# An antibody Fv against a bacterial M23 family metallopeptidase

Target, an M23 family metallopeptidase: MQGKVVTAFRAPDNGKPNDGIDIEVPAGTSVKAAEGGTVIYAGGGLAEFGNTVLIRHDNGLVTVYGHADALKVERNQRVNKGDVIATAGKSGKTSTPKVHFEVRKNSVPVDPSKYLQ

Starting Fv: VH: EVQLLESGGGLVQPGGSLRLSCAASGFTFSDYEMSWVRQAPGKGLELVSDIFTKTRGSATYYSDSVKDRFTISRDDSKNTLYLQMNSLRAEDTAVYYCTVEDKEDTHYWGQGTLVTVSS VL: DIQLTQSPSSLSASVGDRVTITCRASQSISVKGISFLHWYQQKPGKAPKLLIYRGSNLQSGVPSRFSGSGSGTDFTLTISSLQPEDFATYYCQHFWKYPYTFGGGTKVEIK

Backbone model:
Amino acid sequence: MQGKVVTAFRAPDNGKPNDGIDIEVPAGTSVKAAEGGTVIYAGGGLAEFGNTVLIRHDNGLVTVYGHADALKVERNQRVNKGDVIATAGKSGKTSTPKVHFEVRKNSVPVDPSKYLQ
Amino acid sequence: EVQLLESGGGLVQPGGSLRLSCAASGFTFSDYEMSWVRQAPGKGLELVSDIFTKTRGSATYYSDSVKDRFTISRDDSKNTLYLQMNSLRAEDTAVYYCTVEDKEDTHYWGQGTLVTVSS
Amino acid sequence: DIQLTQSPSSLSASVGDRVTITCRASQSISVKGISFLHWYQQKPGKAPKLLIYRGSNLQSGVPSRFSGSGSGTDFTLTISSLQPEDFATYYCQHFWKYPYTFGGGTKVEIK
Repeated sequence: MQGKVVTAFRAPDNGKPNDGIDIEVPAGTSVKAAEGGTVIYAGGGLAEFGNTVLIRHDNGLVTVYGHADALKVERNQRVNKGDVIATAGKSGKTSTPKVHFEVRKNSVPVDPSKYLQ
Repeated sequence: EVQLLESGGGLVQPGGSLRLSCAASGFTFSDYEMSWVRQAPGKGLELVSDIFTKTRGSATYYSDSVKDRFTISRDDSKNTLYLQMNSLRAEDTAVYYCTVEDKEDTHYWGQGTLVTVSS
Repeated sequence: DIQLTQSPSSLSASVGDRVTITCRASQSISVKGISFLHWYQQKPGKAPKLLIYRGSNLQSGVPSRFSGSGSGTDFTLTISSLQPEDFATYYCQHFWKYPYTFGGGTKVEIK
């Protein structure tokens, strides 16, 4: 996915360090899986991030994709790197269309830049 | 109303075979992954097998305790889940439950069917 | 494999008591406040019934005296005022990754 990083990892975001990065993109832009894995959550139950996909990967990693407009996957779905999993939007607590992207290793947020290729 | 009705349990000798069935109604069967969970008398619960939907390639999972002996399958035209159990052992003695989980994490369980493996 | 350890294995309590049952996972099963853990109630001779899904969400039709809490590795089922119909065995189950294992159960007896 292509876009301008507007909030960096650990930068202040709503008074808290950003656990990931925020990427400004046009609404409706395809959001793609950063790596192959299994979808463990696809829903709107996270107030801050709105419609969100969580993907579990084999090396203790989980990727998080927030602020989506539409979700294109469901729980237990297997995906490959680059598969479309959502469309970008403004769901949750954001004023502009963007993708919130996190990488967590053993539940601890890590710098996502190593996983954006 | 979701209903799951298991059948096919009974008494069988070690090394024998049984086929369990689960008749499902009250939901669009082909849209949901299905499971078998068992409970030995007086013991806890164990996931036996899962089967995914056709759009997910009908992928399956088996616990190590039953792998290569049990086969899960489904017939979406009959709204029926199956468990073929071969090479049965005494430790397979249990009540076998058919279960379904919908997309909102609601779980429905059948009433169970007893399988007894005894000489 | 992820191990779930329930405690206590059994307890006796009076009607009206607050009851707390714990479930400890051998590794974290939560991400972004979402817990990959369910709680079930099983009465003698009956199939299990879902009480709490994803750690803290009350299943439809379940009395509000049941609640779930916790995150990461430590989870709690609470019955705020025990009723006679709550005599049962309670199980936790994770669905983080295969195998989806169950806790050993907690038998609740009414004095």

Every structure and binding effect here was predicted by a model, so each is a plausible estimate rather than a measurement.

## The heavy chain's third loop

Trial 1 introduced H:Asp105Ser (H: and L: mark the binder's sequentially numbered heavy and light chains; target residues have no prefix). The variant was expected to be a stronger binder and became the baseline. Neither side chain touched the target consistently, but L:Tyr100 gained a hydrogen bond to Arg75, suggesting an indirect benefit.

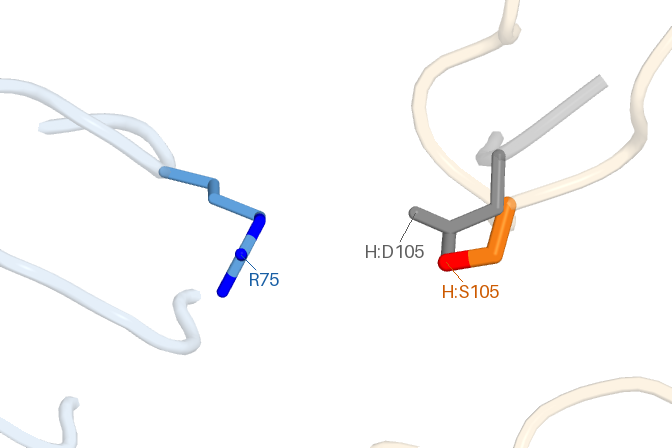
H:Asp105Ser near Arg75, with the old side chain in gray, the new in orange and the target in blue. The close-ups each come from a single predicted structure, whose polar contacts are dashed; some don't hold up in repeat predictions, and the text doesn't count them.

## The aromatic residues around Ile40

Trial 2, H:Phe52Leu/L:Phe36Tyr/L:Phe95Asp, was expected to be a much weaker binder. In the baseline, H:Phe52 lay against Asn76, L:Phe36 against Ile40 and Arg75, and L:Phe95 against Arg75. The variant could not be placed reliably on the target, and no single mutation could be blamed.

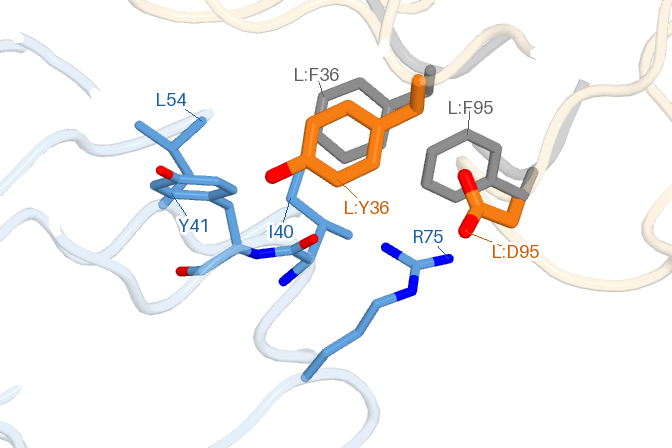
L:Phe36Tyr/L:Phe95Asp overlaid on the baseline pose, with Ile40, Tyr41, Leu54 and Arg75.

L:Phe36Gln/L:Trp96Gln, in trial 3, also gave what was predicted to be a far weaker binder. L:Trp96 had covered Ile40, Arg56 and Val62, sharing Ile40 with L:Phe36. No dependable binding mode emerged, perhaps because polar, flexible glutamines could not replace two rings on this largely hydrophobic strand surface.

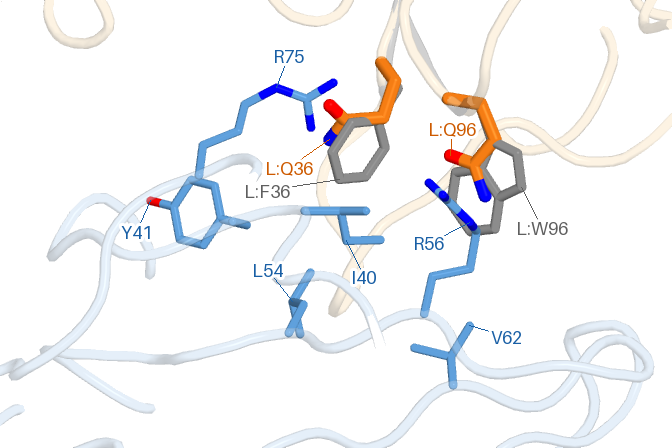
L:Phe36Gln/L:Trp96Gln overlaid on the baseline pose, with Ile40, Arg56, Val62 and Arg75.

Trial 4 made L:Trp96Phe alone, and a much weaker binder was expected. Phenylalanine only grazed Arg56 and Val62, losing Ile40 and the backbone hydrogen bond to Arg56. The hydrogen bonds from L:Ser28 to Ser107 and L:Tyr100 to Arg75 also disappeared. New contacts, including a salt bridge from H:Glu101 to Arg75, did not compensate. The site apparently needed tryptophan's broader ring system.

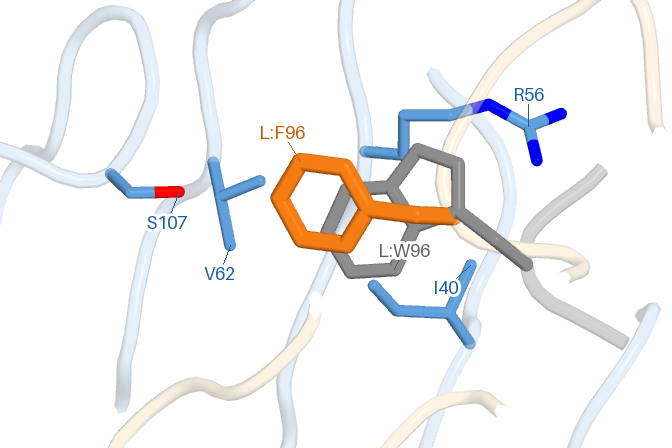
L:Trp96Phe with Ile40, Arg56, Val62 and Ser107.

## The light chain's first loop and its neighbors

With L:Lys32Leu, trial 5 was expected to bind about as well as the baseline, which was retained. Lysine had formed salt bridges with Asp19 and Glu102 and lain along Leu46, Phe49 and Val64, close to the like-charged Arg104. Leucine kept those three hydrophobic contacts and leaned on Arg104. Added packing and relief from repulsion may have offset the lost bridges.

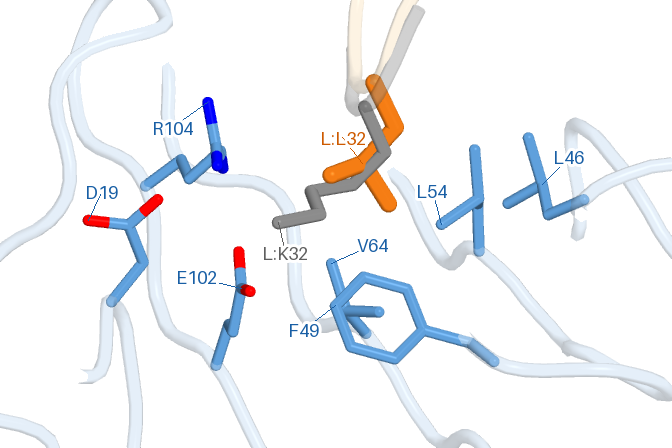
L:Lys32Leu among Asp19, Leu46, Phe49, Val64, Glu102 and Arg104.

Trial 6 paired L:Ser30Thr/L:Tyr100Glu and was expected to be a weaker binder. Either residue at L:30 merely brushed Ser107. Glutamate at L:100 lost tyrosine's hydrogen bonds to Arg75 and Asn76, the likelier cause. Although its charge complemented Arg75, it may have been too short.

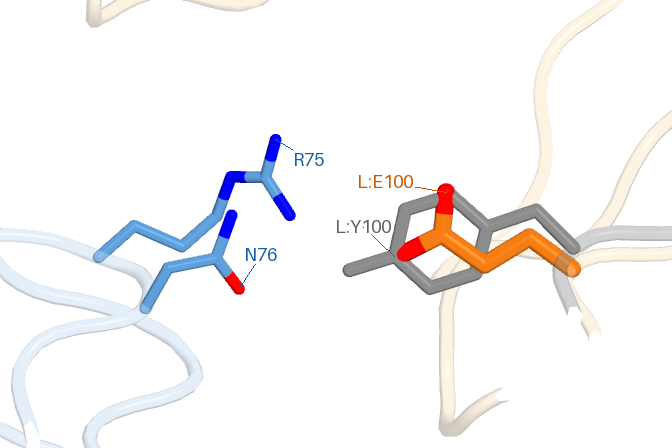
L:Tyr100Glu beside Arg75 and Asn76.

For trial 7, L:Phe36Pro/L:Arg54Gln, the prediction was a far weaker binder. The complex had no trustworthy arrangement. Since L:Arg54 had hardly reached Tyr41, suspicion fell on the proline, which removed the ring against Ile40 and Arg75 and could have distorted the backbone.

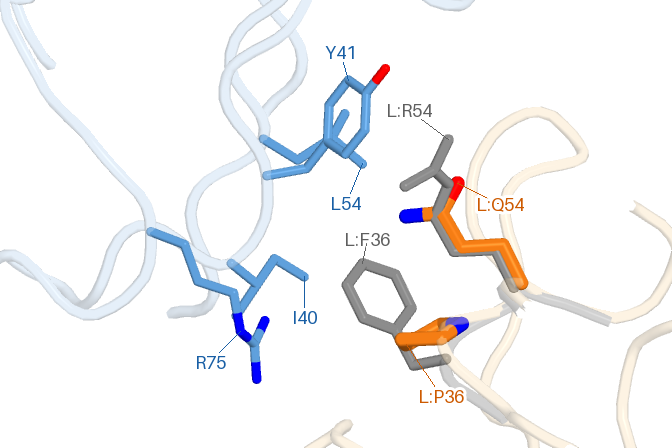
L:Phe36Pro/L:Arg54Gln overlaid on the baseline pose, with Ile40, Tyr41, Leu54 and Arg75.

L:Ile34Gly, the sole mutation in trial 8, was expected to make a much weaker binder. Isoleucine had rested on Tyr41 and Leu46, and without it the Fv's placement became uncertain. Glycine probably both removed hydrophobic cover and loosened the loop.

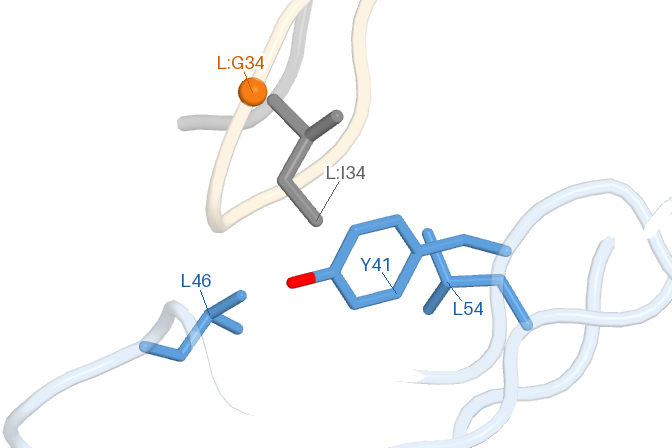
L:Ile34Gly overlaid on the baseline pose, with Tyr41, Leu46 and Leu54.

Trial 9 tested L:Lys32Arg/L:Arg54Asn, again predicted to be a far weaker binder. Arginine at L:32 kept both salt bridges and the Phe49 contact, but lost its packing against Leu46, Val64 and Glu102 while remaining near Arg104. L:Asn54 made no lasting contact, and Arg75 gained H:Glu101 as a partner but lost L:Tyr100. Together with trial 5, this suggested that fit at L:32 mattered more than charge, although the mutations were not separated.

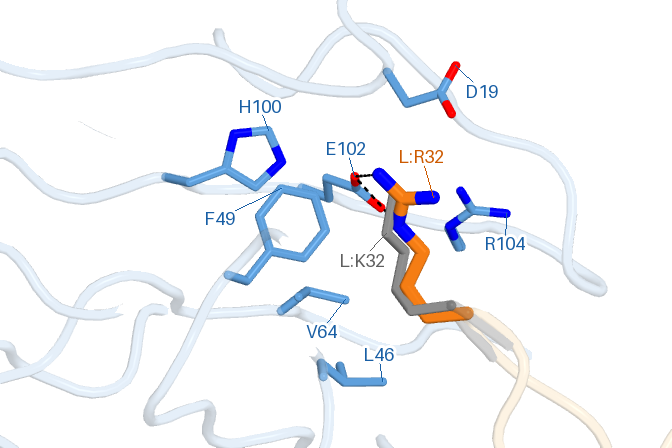
L:Lys32Arg among Asp19, Leu46, Phe49, Val64, Glu102 and Arg104.

## The Glu74 to Gln77 stretch and the adjoining strands

Trial 10, H:Thr55Lys/H:Arg56Leu/L:Phe95Ile, was expected to be a stronger binder, and all three mutations entered the baseline. H:Lys55 formed a salt bridge with Glu74, where threonine had no stable contact. H:Leu56 gave up arginine's hydrogen bonds to the target backbone but lay across Glu74, Asn76 and Gln77. L:Ile95 preserved the packing and backbone hydrogen bond to Arg75. The new charge pair was a plausible contributor, though never tested alone.

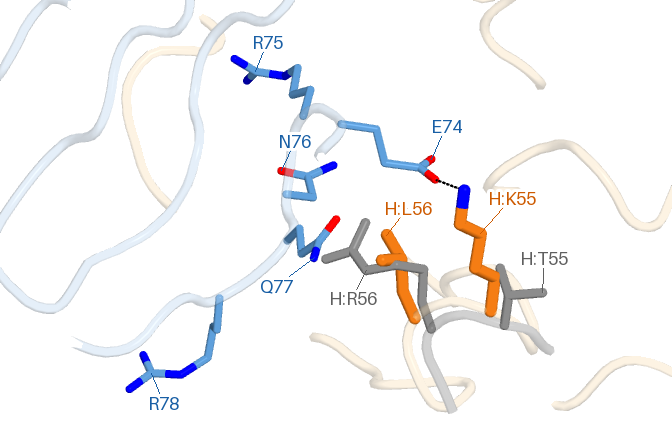
H:Thr55Lys/H:Arg56Leu with Glu74, Arg75, Asn76 and Gln77.

In trial 11, L:Val31Leu left expected binding essentially unchanged and was not kept. Leucine still touched Leu54 and Val62 and also reached Arg104, while L:Ser28 lost its hydrogen bond to Ser107. The gain and loss may have cancelled.

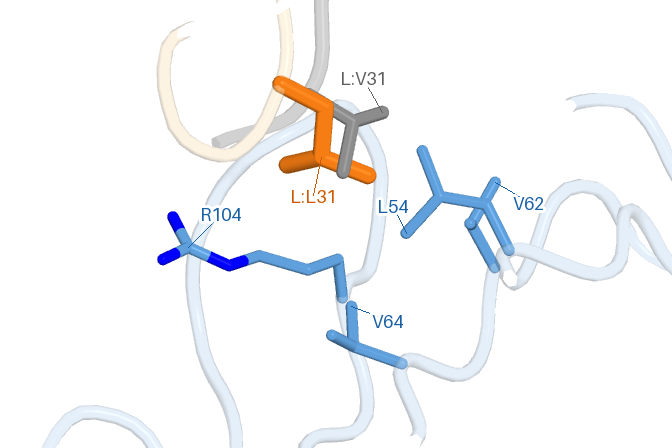
L:Val31Leu with Leu54, Val62, Val64 and Arg104.

Trial 12 combined H:Glu33Ser/L:Phe36Tyr, and a much weaker binder was expected. In the baseline, H:Glu33 hydrogen-bonded to Asn76, and L:Phe36 now sat against Ile40, Tyr41 and Leu54. As in trial 2, which shared the tyrosine, no reliable pose was found. A hydroxyl may have suited this hydrophobic patch poorly, but both trials carried other mutations.

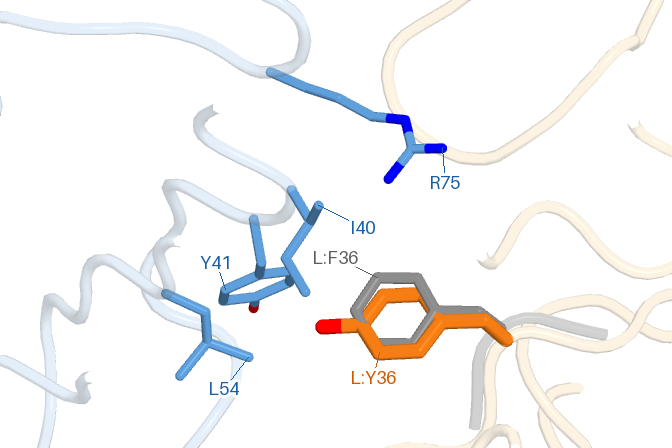
L:Phe36Tyr overlaid on the baseline pose, with Ile40, Tyr41, Leu54 and Arg75.

H:Leu56Phe, in trial 13, was predicted to give a far weaker binder. The Fv shifted, putting this residue on Leu54 and Val64 instead of Glu74, Asn76 and Gln77. L:Lys32 lost its bridge to Asp19, and L:Phe36 left Tyr41 and Leu54. The ring seemingly favored a more hydrophobic site at the light chain's expense.

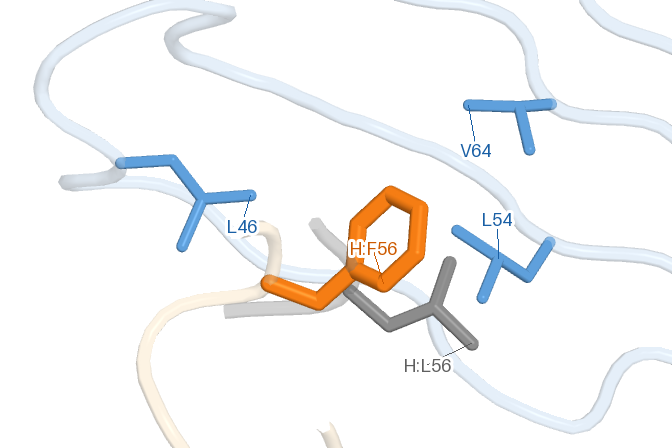
H:Leu56Phe with Leu46, Leu54 and Val64, the baseline binder overlaid on the variant's pose.

Trial 14, H:Glu33Met/H:Phe52Thr/H:Leu56Ala, was expected to be a comparable binder, so the baseline stood. Methionine replaced the hydrogen bond to Asn76 with packing, threonine only skimmed Asn76, and alanine still met Glu74 and Gln77. Among other rearrangements, Glu74 traded its bridge with H:Lys55 for a hydrogen bond from H:Thr53. This polar edge appeared to accept several solutions.

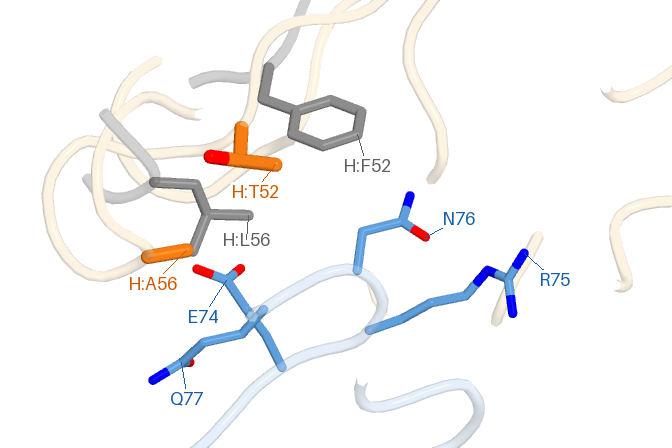
H:Phe52Thr/H:Leu56Ala with Glu74, Arg75, Asn76 and Gln77.

Trial 15 introduced H:Phe52Asn/H:Thr106Arg. Expected to be a stronger binder, it became the baseline. H:Asn52 had little contact with Asn76, H:Leu56 lost its packing there, and H:Arg106 had no regular target partner. H:Glu101 gained a salt bridge to Arg75, but it had also done so in trials 4 and 9, so the contacts did not clearly explain the gain.

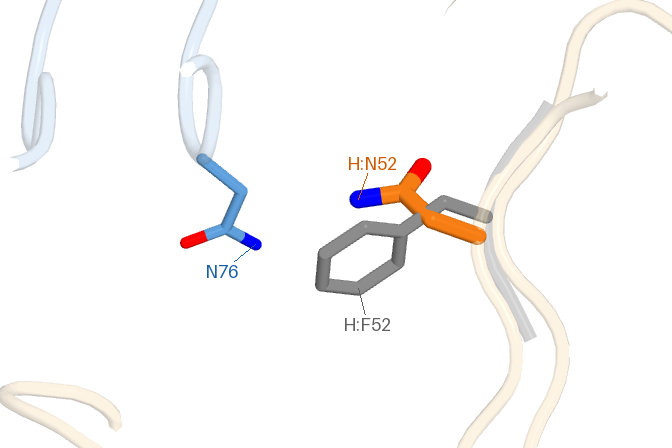
H:Phe52Asn beside Asn76.

## The Tyr41 and Leu46 patch

With L:Ile34Trp, trial 16 was expected to be a weaker binder. Tryptophan retained Tyr41 and Leu46 and added Thr52 and Leu54, but L:Lys32 lost contact with Val64. The bulkier residue may have displaced its neighbor. Alongside the glycine result, this pointed to a medium-sized hydrophobic side chain.

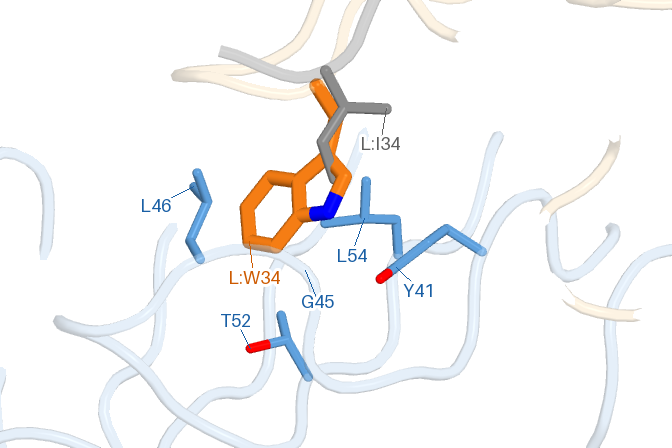
L:Ile34Trp with Tyr41, Leu46, Thr52 and Leu54.

## The whole interface

The best design came from trial 15 and was expected to be a much stronger binder than the start, with a confidently predicted interface. It carried H:Phe52Asn/H:Thr55Lys/H:Arg56Leu/H:Asp105Ser/H:Thr106Arg/L:Phe95Ile.

Final Fv: VH: EVQLLESGGGLVQPGGSLRLSCAASGFTFSDYEMSWVRQAPGKGLELVSDINTKKLGSATYYSDSVKDRFTISRDDSKNTLYLQMNSLRAEDTAVYYCTVEDKESRHYWGQGTLVTVSS VL: DIQLTQSPSSLSASVGDRVTITCRASQSISVKGISFLHWYQQKPGKAPKLLIYRGSNLQSGVPSRFSGSGSGTDFTLTISSLQPEDFATYYCQHIWKYPYTFGGGTKVEIK

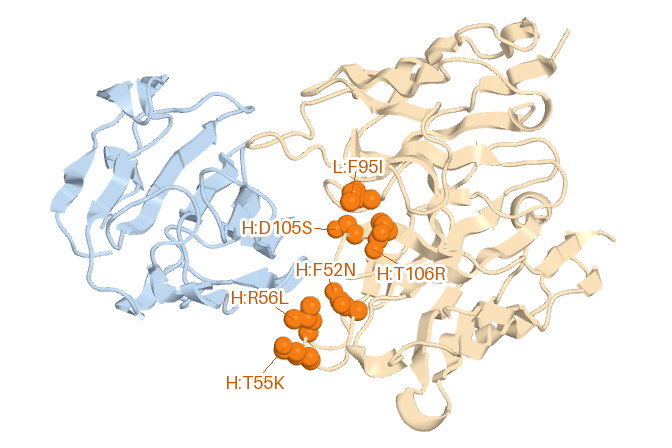
The final complex, with the target in pale blue, the binder in pale orange and the mutated side chains as orange spheres.

The predictions favored preserving the light chain's hydrophobic contacts: tryptophan at L:96 over Ile40, Arg56 and Val62, isoleucine at L:34 on Tyr41 and Leu46, and probably phenylalanine at L:36. Position L:31 accepted valine or leucine, and L:32 accepted lysine or leucine, both of which reached Val64.

The predicted gains came with changes around Glu74 to Gln77. There the favored design offered H:Lys55 to Glu74 and an aliphatic residue at H:56. It surrounded Arg75 with a salt bridge from H:Glu101 and hydrogen bonds from H:Ser105, L:Tyr100 and the L:Ile95 backbone.

The predictions argued against a smaller ring at L:96, glycine or tryptophan at L:34, phenylalanine at H:56 and aspartate at H:105. Less certainly, because other mutations came with them, they also disfavored replacing L:Phe36, or placing arginine at L:32 or glutamate at L:100.